Minibinder mutants against a SnoaL-like domain-containing protein

Target sequence: MIAELQQAVATYAHALDELDVPALEAILTEDTTWTFTVPGQGVLGPVTGRTAVLAFVREGHAAQTGKVRHHLSNVVVKTSNPDNAQVRAYLMQTRNTGETVQVISTGAYTFELRRSATGWQIADLTLALDNLPLP

Starting binder: EDEDLEMQLIDENGNRYLMRLLSREVINGEVTYRFVVEPLNDDDDEDDEEVKEFVKRLFQIAFRFFGLEVTVEVEVPPQ

Computed backbone of the complex, before any changes:
């Protein structure tokens, strides 16, 4: 159970970084919601529905500057039962331009996951960013 | 299922907005998103330019989270 939950949130981050829309779609519930807190700017969200969430990543590869990776660490399962789980993790977001490597944001995730026939899926994602992502 | 995508935003004051994606264009490696934004609060009619700037700023910053350099254009339709 814990290992499956760790795999689910790692799959989210990996699919996001690889722009793997089918894999990202598979790890999200149809009614998934995403909320981002951006210091000094307000709250983006909730962005409601898998279709709306995927709109942001569907064709991002051509516009991406450098290689961006979302590193999740300190992954903790806070609650779990057979059908639902809450997982927390830290974010370190990096960008590698080939010349430099930068940490461009940090933050804290809270994932609410729901069990489905195919495994654990993200029903709610909240990211509290510590800073505005650097250009 | 329709290609027109809709989402809600809530600002720090609790104002709700409905956003609909009009187009996504890639020009010289830059992505431009165009949205139509409508307030959902019945008793509130914000300055159109303030709404546009709020939505534009928040999406530009959020898109950097995904590693995307994007331009956001926002329209507020006449009622």
């Amino acid at each position: 159970m814990i290992a499956e939950l760790q795999q689910a949130v790692a799959t989210y981050a990996h699919a996001l970084d690889e722009l793997d829309v089918p894999a990202l779609e598979a790890i999200l519930t149809e009614d998934t919601t995403w909320t981002f807190t951006v210091p000094g700017q307000g709250v983006l969200g909730p962005v409601t529905g898998r279709t709306a969430v995927l709109a942001f990543v569907r064709e991002g590869h051509a516009a991406q500057t450098g290689k961006v990776r979302h590193h999740l660490s300190n992954v903790v399962v806070k609650t779990s039962n057979p059908d639902n789980a809450q997982v927390r993790a830290y974010l370190m977001q990096t960008r590698n331009t080939g010349e430099t490597v930068q940490v461009i944001s940090t933050g804290a995730y809270t994932f609410e996951l729901r069990r489905s026939a195919t495994g654990w899926q993200i029903a709610d994602l909240t990211l509290a960013l510590d800073n505005l992502p650097l250009p | 299922e329709d290609e027109d995508l809709e989402m809600q935003l809530i600002d720090e004051n609790g104002n709700r907005y409905l956003m609909r994606l009009l187009s996504r264009e890639v020009i010289n490696g830059e992505v431009t998103y165009r949205f139509v934004v409508e307030p959902l609060n019945d008793d509130d009619d914000e300055d159109d330019e303030e709404v546009k700037e709020f939505v534009k700023r928040l999406f530009q910053i959020a898109f950097r989270f995904f590693g995307l350099e994007v331009t956001v254009e926002v329209e507020v339709p006449p009622q």

All structures and binding effects described here are computed, not measured.

Mutant 1. The binder receives the replacements L5→R, M7→L and R24→M. The starting design has no reliably modelled position on the target, so the old residues have no assignable contacts. Predicted binding suffers. The mutant's placement is also uncertain, leaving the decline unexplained, and the starting design remains the current lead.

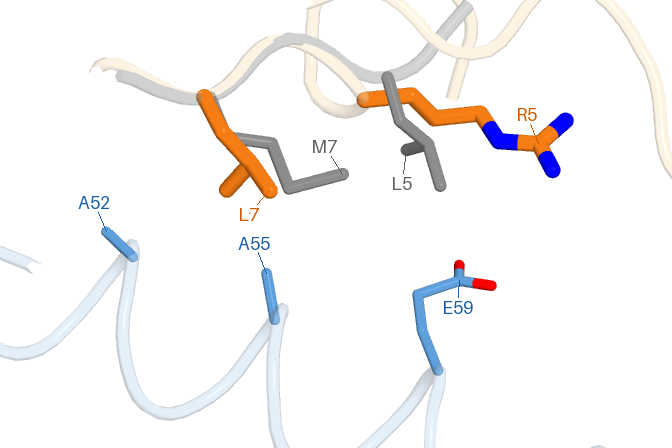
M7→L and L5→R near target A52, A55 and E59, with the old binder overlaid on the new pose, old side chains gray, new ones orange and target residues blue. The close-ups each come from a single predicted structure, whose polar contacts are dashed; the text follows the consensus of the predictions, so the two can differ.

Mutant 2. The binder is changed by V31→P in its third strand and R57→I and F59→Y in its helix, again without known contacts. No net effect on binding is predicted. The placement stays uncertain, and the replacements are dropped.

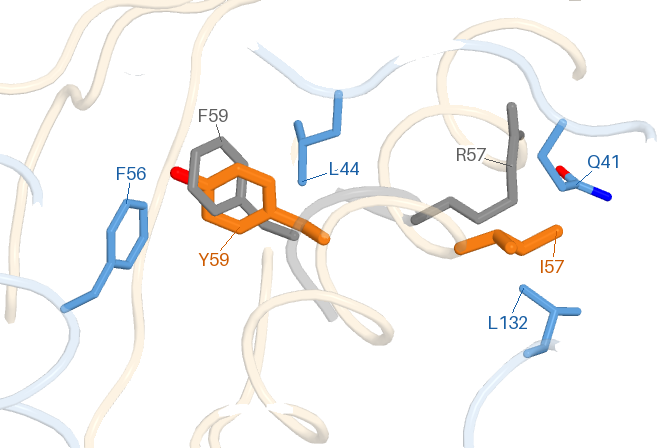
F59→Y and R57→I with target Q41, L44, F56 and L132.

Mutant 3. L68→A shortens a loop residue that has no assignable partner. The computed change in binding is an increase, and this mutant becomes the current lead. The binder now adopts a credible pose, with A68 against target A63. A methyl group probably lets the loop approach this target helix more closely than leucine does.

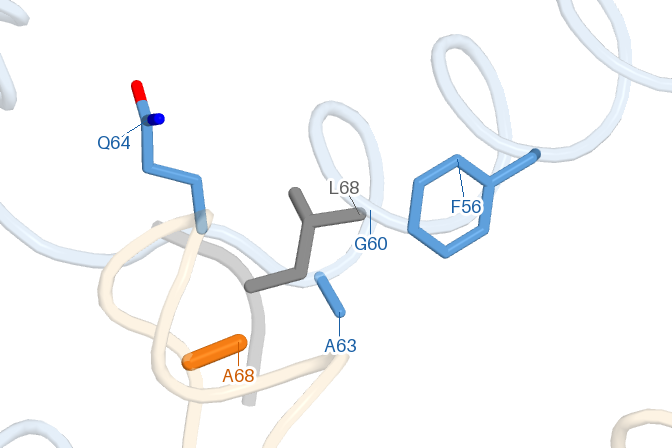
L68→A with target F56, G60, A63 and Q64.

Mutant 4. L9→E, I10→T and F63→Y are combined. Binder L9 rests on target L44, I10 touches and pairs backbones with target V43, and F63 meets target A63. The mutant is predicted to bind less well than the current lead. E9 keeps L44 and hydrogen-bonds to the target G45 backbone, and Y63 shifts to target F56, E59 and G60, but T10 has no lasting contact. Disrupted strand pairing may account for the decline.

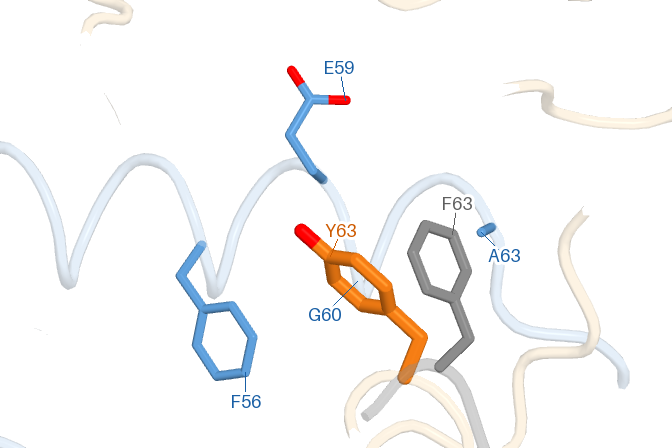
F63→Y with target F56, E59, G60 and A63.

Mutant 5. The replacements are L9→I, D11→E and A68→E. L9 contacts target L44, D11 has no consistent partner, and A68 contacts target A63. The modelled complex weakens, and the binder can no longer be placed reliably. Glutamate may be too large or polar for position 68, though the other replacements could contribute.

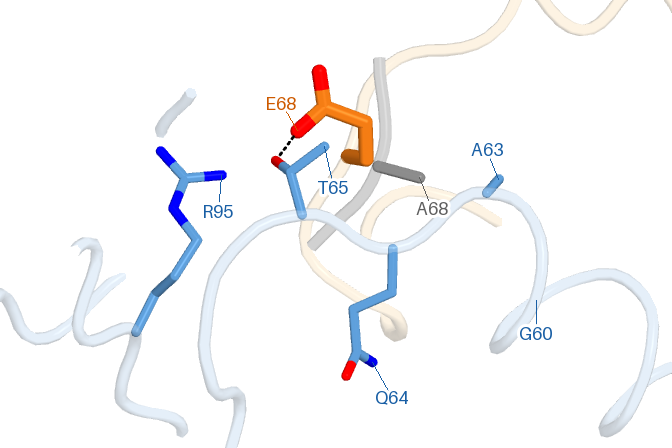
A68→E with target G60, A63, Q64, T65 and R95.

Mutant 6. G67→Q and A68→F enlarge adjacent loop residues. The G67 backbone hydrogen-bonds to target T65, and A68 lies on target A63. Predicted binding moves downward from the current lead. Q67 touches target V68 and F68 touches target G60, but the T65 bonds disappear. This loop seems to fit best with small residues.

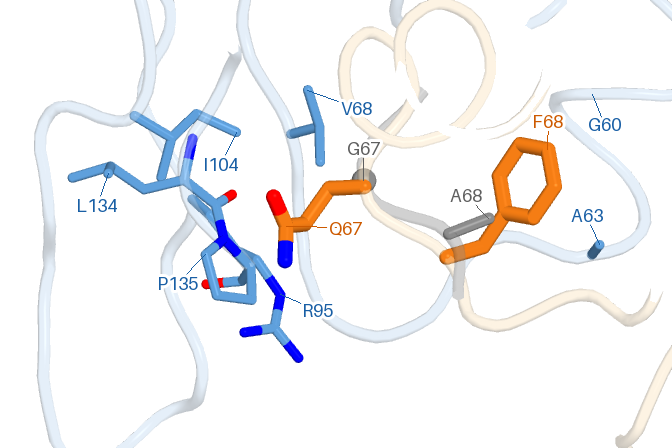
G67→Q and A68→F with target G60, A63, V68 and R95.

Mutant 7. Binding is evaluated for L9→R and L58→I, which replace leucines that both lie against target L44. The pair hurts predicted binding. I58 retains L44, whereas R9 exchanges it for a hydrogen bond to the target V43 backbone. Binder Q8 and I10 lose their backbone pairing with target G45 and V43, suggesting that arginine unsettles the strand.

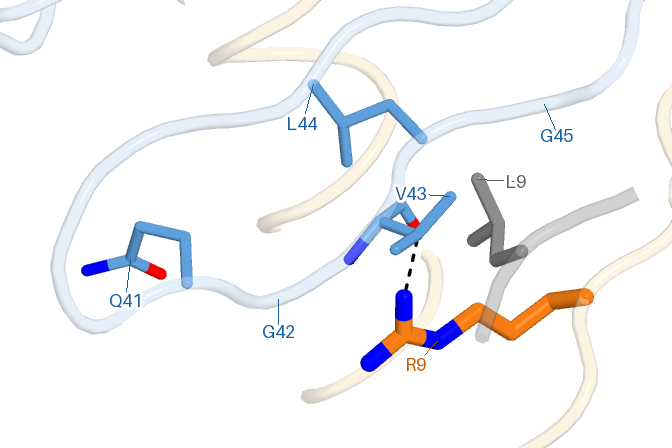
L9→R with target Q41, G42, V43, L44 and G45.

Mutant 8. The binder helix is changed by L58→M, A62→G and F66→L. L58 touches target L44, A62 touches target L44 and F56, and F66 sits among target L16, F56, V57 and G60. Enhanced binding is predicted, making this the current lead. M58 extends along target Q41 to L44, G62 only grazes its partners, and L66 preserves the phenylalanine's contacts. Binder F65 also reaches target L91. Less bulk may let the helix seat better, but no replacement can be credited alone.

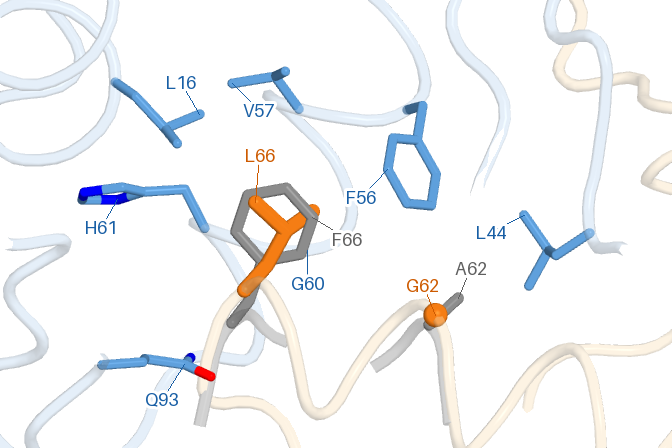
F66→L and A62→G with target L16, L44, F56, V57 and G60.

Mutant 9. Q8→G, I61→W and F65→T are introduced. Q8 pairs with target G45 and touches P46, I61 contacts target V38, L132 and P133, and F65 fills a pocket of target L16, F36, H70, L91 and L127. The computed binding change is a decrease. G8 maintains strand pairing, and W61 spreads onto further target residues, including F36 and L129. T65 keeps the backbone hydrogen bonds to target H70 and Q93 but vacates the largely hydrophobic pocket, the likeliest cost.

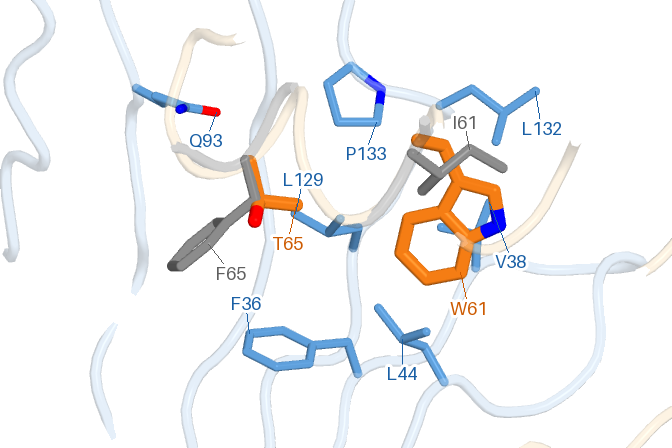
F65→T and I61→W with target F36, V38, L44, Q93, L129, L132 and P133.

Mutant 10. I61→W and F65→T, replacing the same contacting residues, now accompany V31→T, at a position without a stable partner. This binder is expected to hold the target less tightly than the current lead. T31 brushes target A63, W61 contacts only target L132, and T65 touches target P133 instead of the pocket. Loss of the phenyl ring is again the probable cause, although W61 is also common to both mutants.

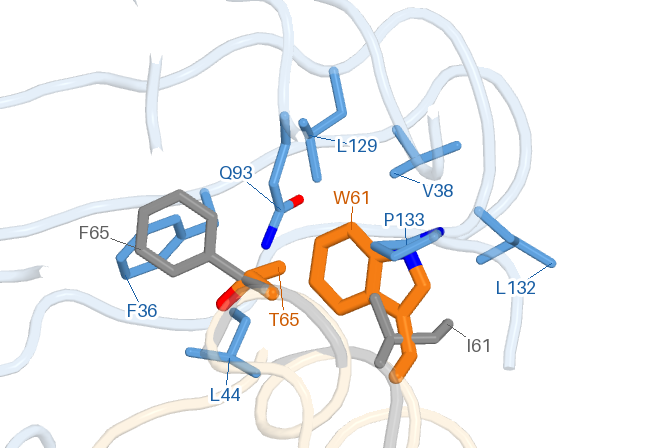
F65→T and I61→W with target F36, V38, L44, Q93, L129, L132 and P133.

Mutant 11. E12→Q removes the charge from a loop residue lying against target G40 and Q41. The modelled complex stays about as stable as before, and the replacement is not retained. Q12 touches the same residues, so the charge appears dispensable.

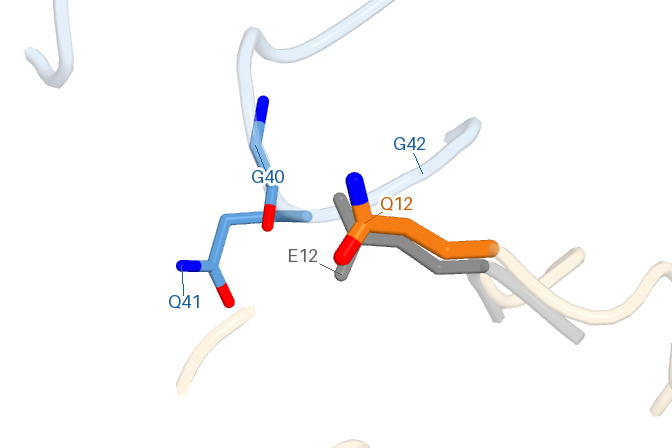
E12→Q with target G40, Q41 and G42.

Mutant 12. M19→L, F59→L and I61→W are combined. Only I61 steadily contacts the target, at V38, L132 and P133. Predicted binding moves upward, and the mutant becomes the current lead. W61 adds target Q41, while binder L21, V31 and A68 gain contacts on the target helix at E59, A63 and G60, respectively. L19 and L59 remain unengaged but could act indirectly. Tryptophan is thus acceptable at 61, which further implicates F65→T in mutants 9 and 10.

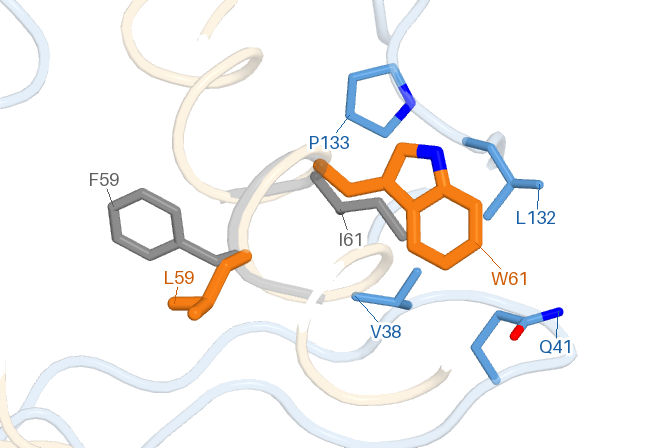
I61→W and F59→L with target V38, Q41, L132 and P133.

Mutant 13. Binding is evaluated for E6→L, R64→Q and E69→R. E6 skims target V47, T48 and A52, and E69 skims target A63 and P135. R64 lies along target P133 and P135, hydrogen-bonding to the P133 backbone. The combination lowers predicted binding. L6 remains marginal, while Q64 and R69 form new hydrogen bonds to the target backbone. Binder I10 and L66, however, lose side-chain contact with target V43 and L16, which may outweigh those polar gains.

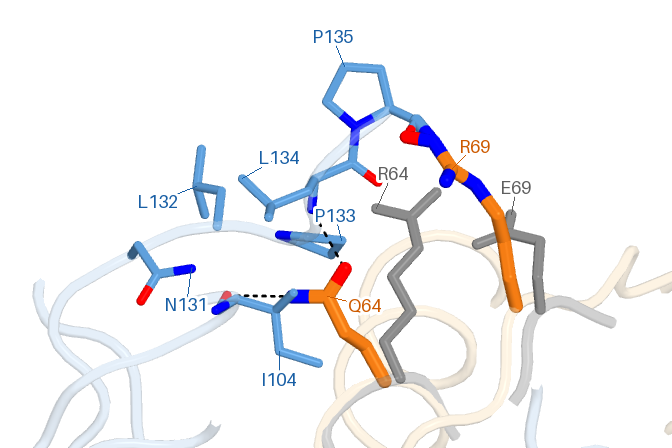
R64→Q and E69→R with target I104, P133, L134 and P135.

Mutant 14. The binder is changed by I10→W, E12→S and E69→L. I10 pairs with and touches target V43, E12 contacts target G40 and hydrogen-bonds to Q41, and E69 is only marginally engaged. No net effect is predicted, so the current lead stands. W10 preserves the V43 interactions, S12 largely withdraws, and L69 meets target T65, R95 and P135. Gains and losses may cancel.

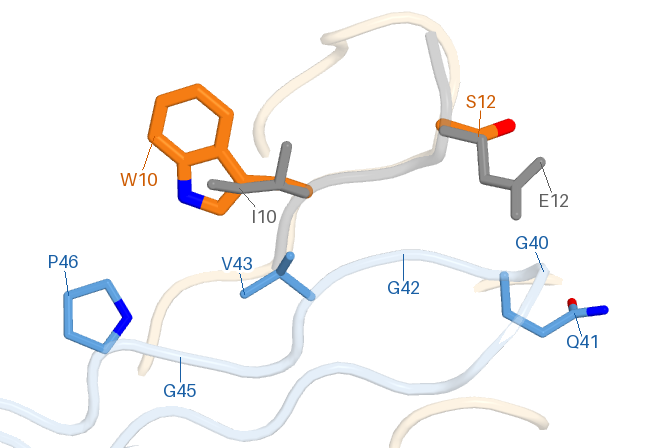
I10→W and E12→S with target G40, Q41, G42 and V43.

Mutant 15. Q8→G and E12→Q return together. Q8 pairs with target G45 and P46 and leans on P46, while E12 contacts target G40 and Q41. Computed binding increases, giving a new current lead. G8 keeps the pairing, Q12 hydrogen-bonds to the target G40 backbone, and binder L9 gains a backbone bond to target G45. Since E12→Q alone is neutral in an earlier background, glycine may be the main contributor, perhaps by letting the strands align more closely.

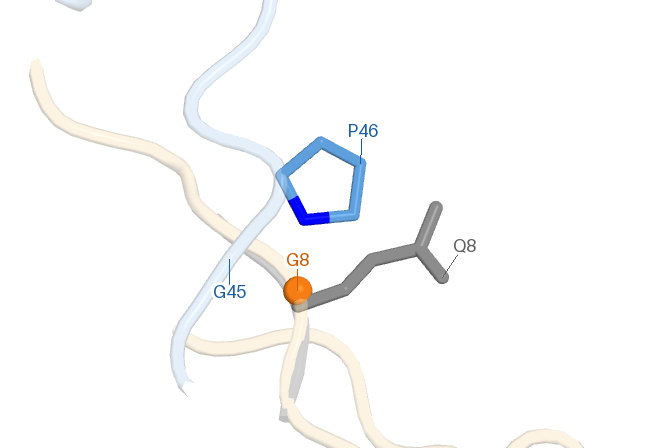
Q8→G with target G45 and P46.

Mutant 16. The replacements are I10→R, V31→T and Y33→F. I10 pairs with target V43, V31 touches target A63, and Y33 rests on and hydrogen-bonds to target E59. The mutant is predicted to bind better than the current lead and replaces it. All keep their partners, although F33 cannot make the hydroxyl's hydrogen bonds. Elsewhere, binder F63, R64 and G67 gain contacts with target F56, L134 and R95, respectively. The local contacts do not explain the gain, which may reflect a small overall repositioning.

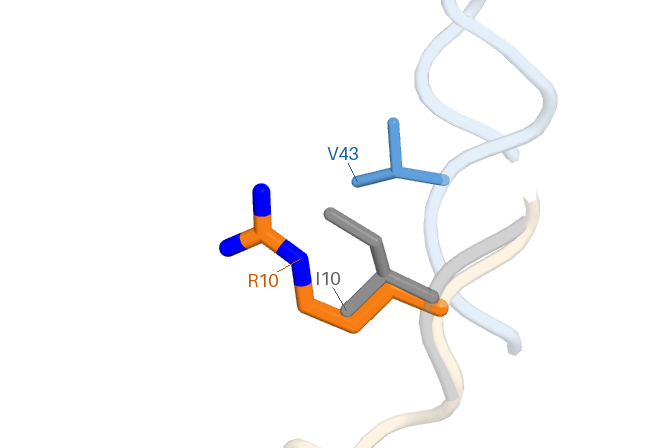
I10→R with target V43.

Mutant 16 is the best design overall and carries the replacements from mutants 3, 8, 12, 15 and 16. Its predicted binding far exceeds that of the starting design, and its interface is modelled with confidence.

Final binder: EDEDLEMGLRDQNGNRYLLRLLSREVINGETTFRFVVEPLNDDDDEDDEEVKEFVKRMLQWGFRFLGAEVTVEVEVPPQ

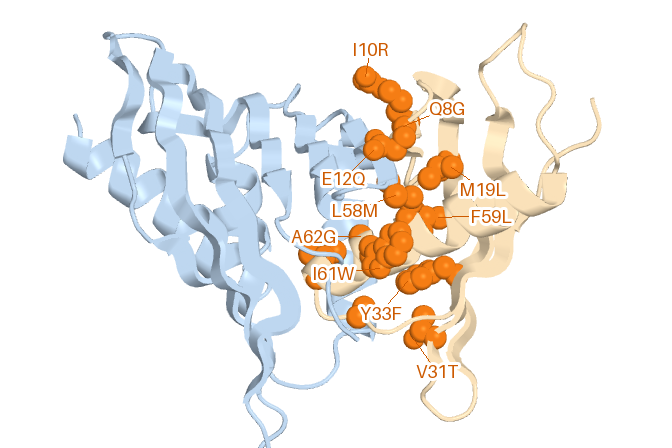
The final complex, with the target pale blue, the binder pale orange and side chains that differ from the start shown as orange spheres.

For this target, the predictions favor a binder helix that presents large hydrophobic side chains. F65 fills the pocket of target L16, F36, H70, L91 and L127 while its backbone bonds to target H70 and Q93. L66 covers target L16, F56 and V57, M58 follows target Q41 to L44, and W61 spans target V38 and L132. The long R64 side chain lies along target P133 to P135. Small residues are favored at binder 62, 67 and 68, the clearest evidence being for alanine at 68.

The predictions also favor backbone pairing of binder residues 8 to 10 with target V43 to P46. Glycine suits position 8, leucine at 9 covers target L44, and position 10 accepts isoleucine, tryptophan or arginine. At the periphery, binder R24 forms a salt bridge with target E59. Changes to avoid, mostly judged from combined replacements, are a small polar residue at 65, larger residues at 67 or 68, a charge at 9, and new hydrogen bonds gained at the expense of strand pairing or hydrophobic contact.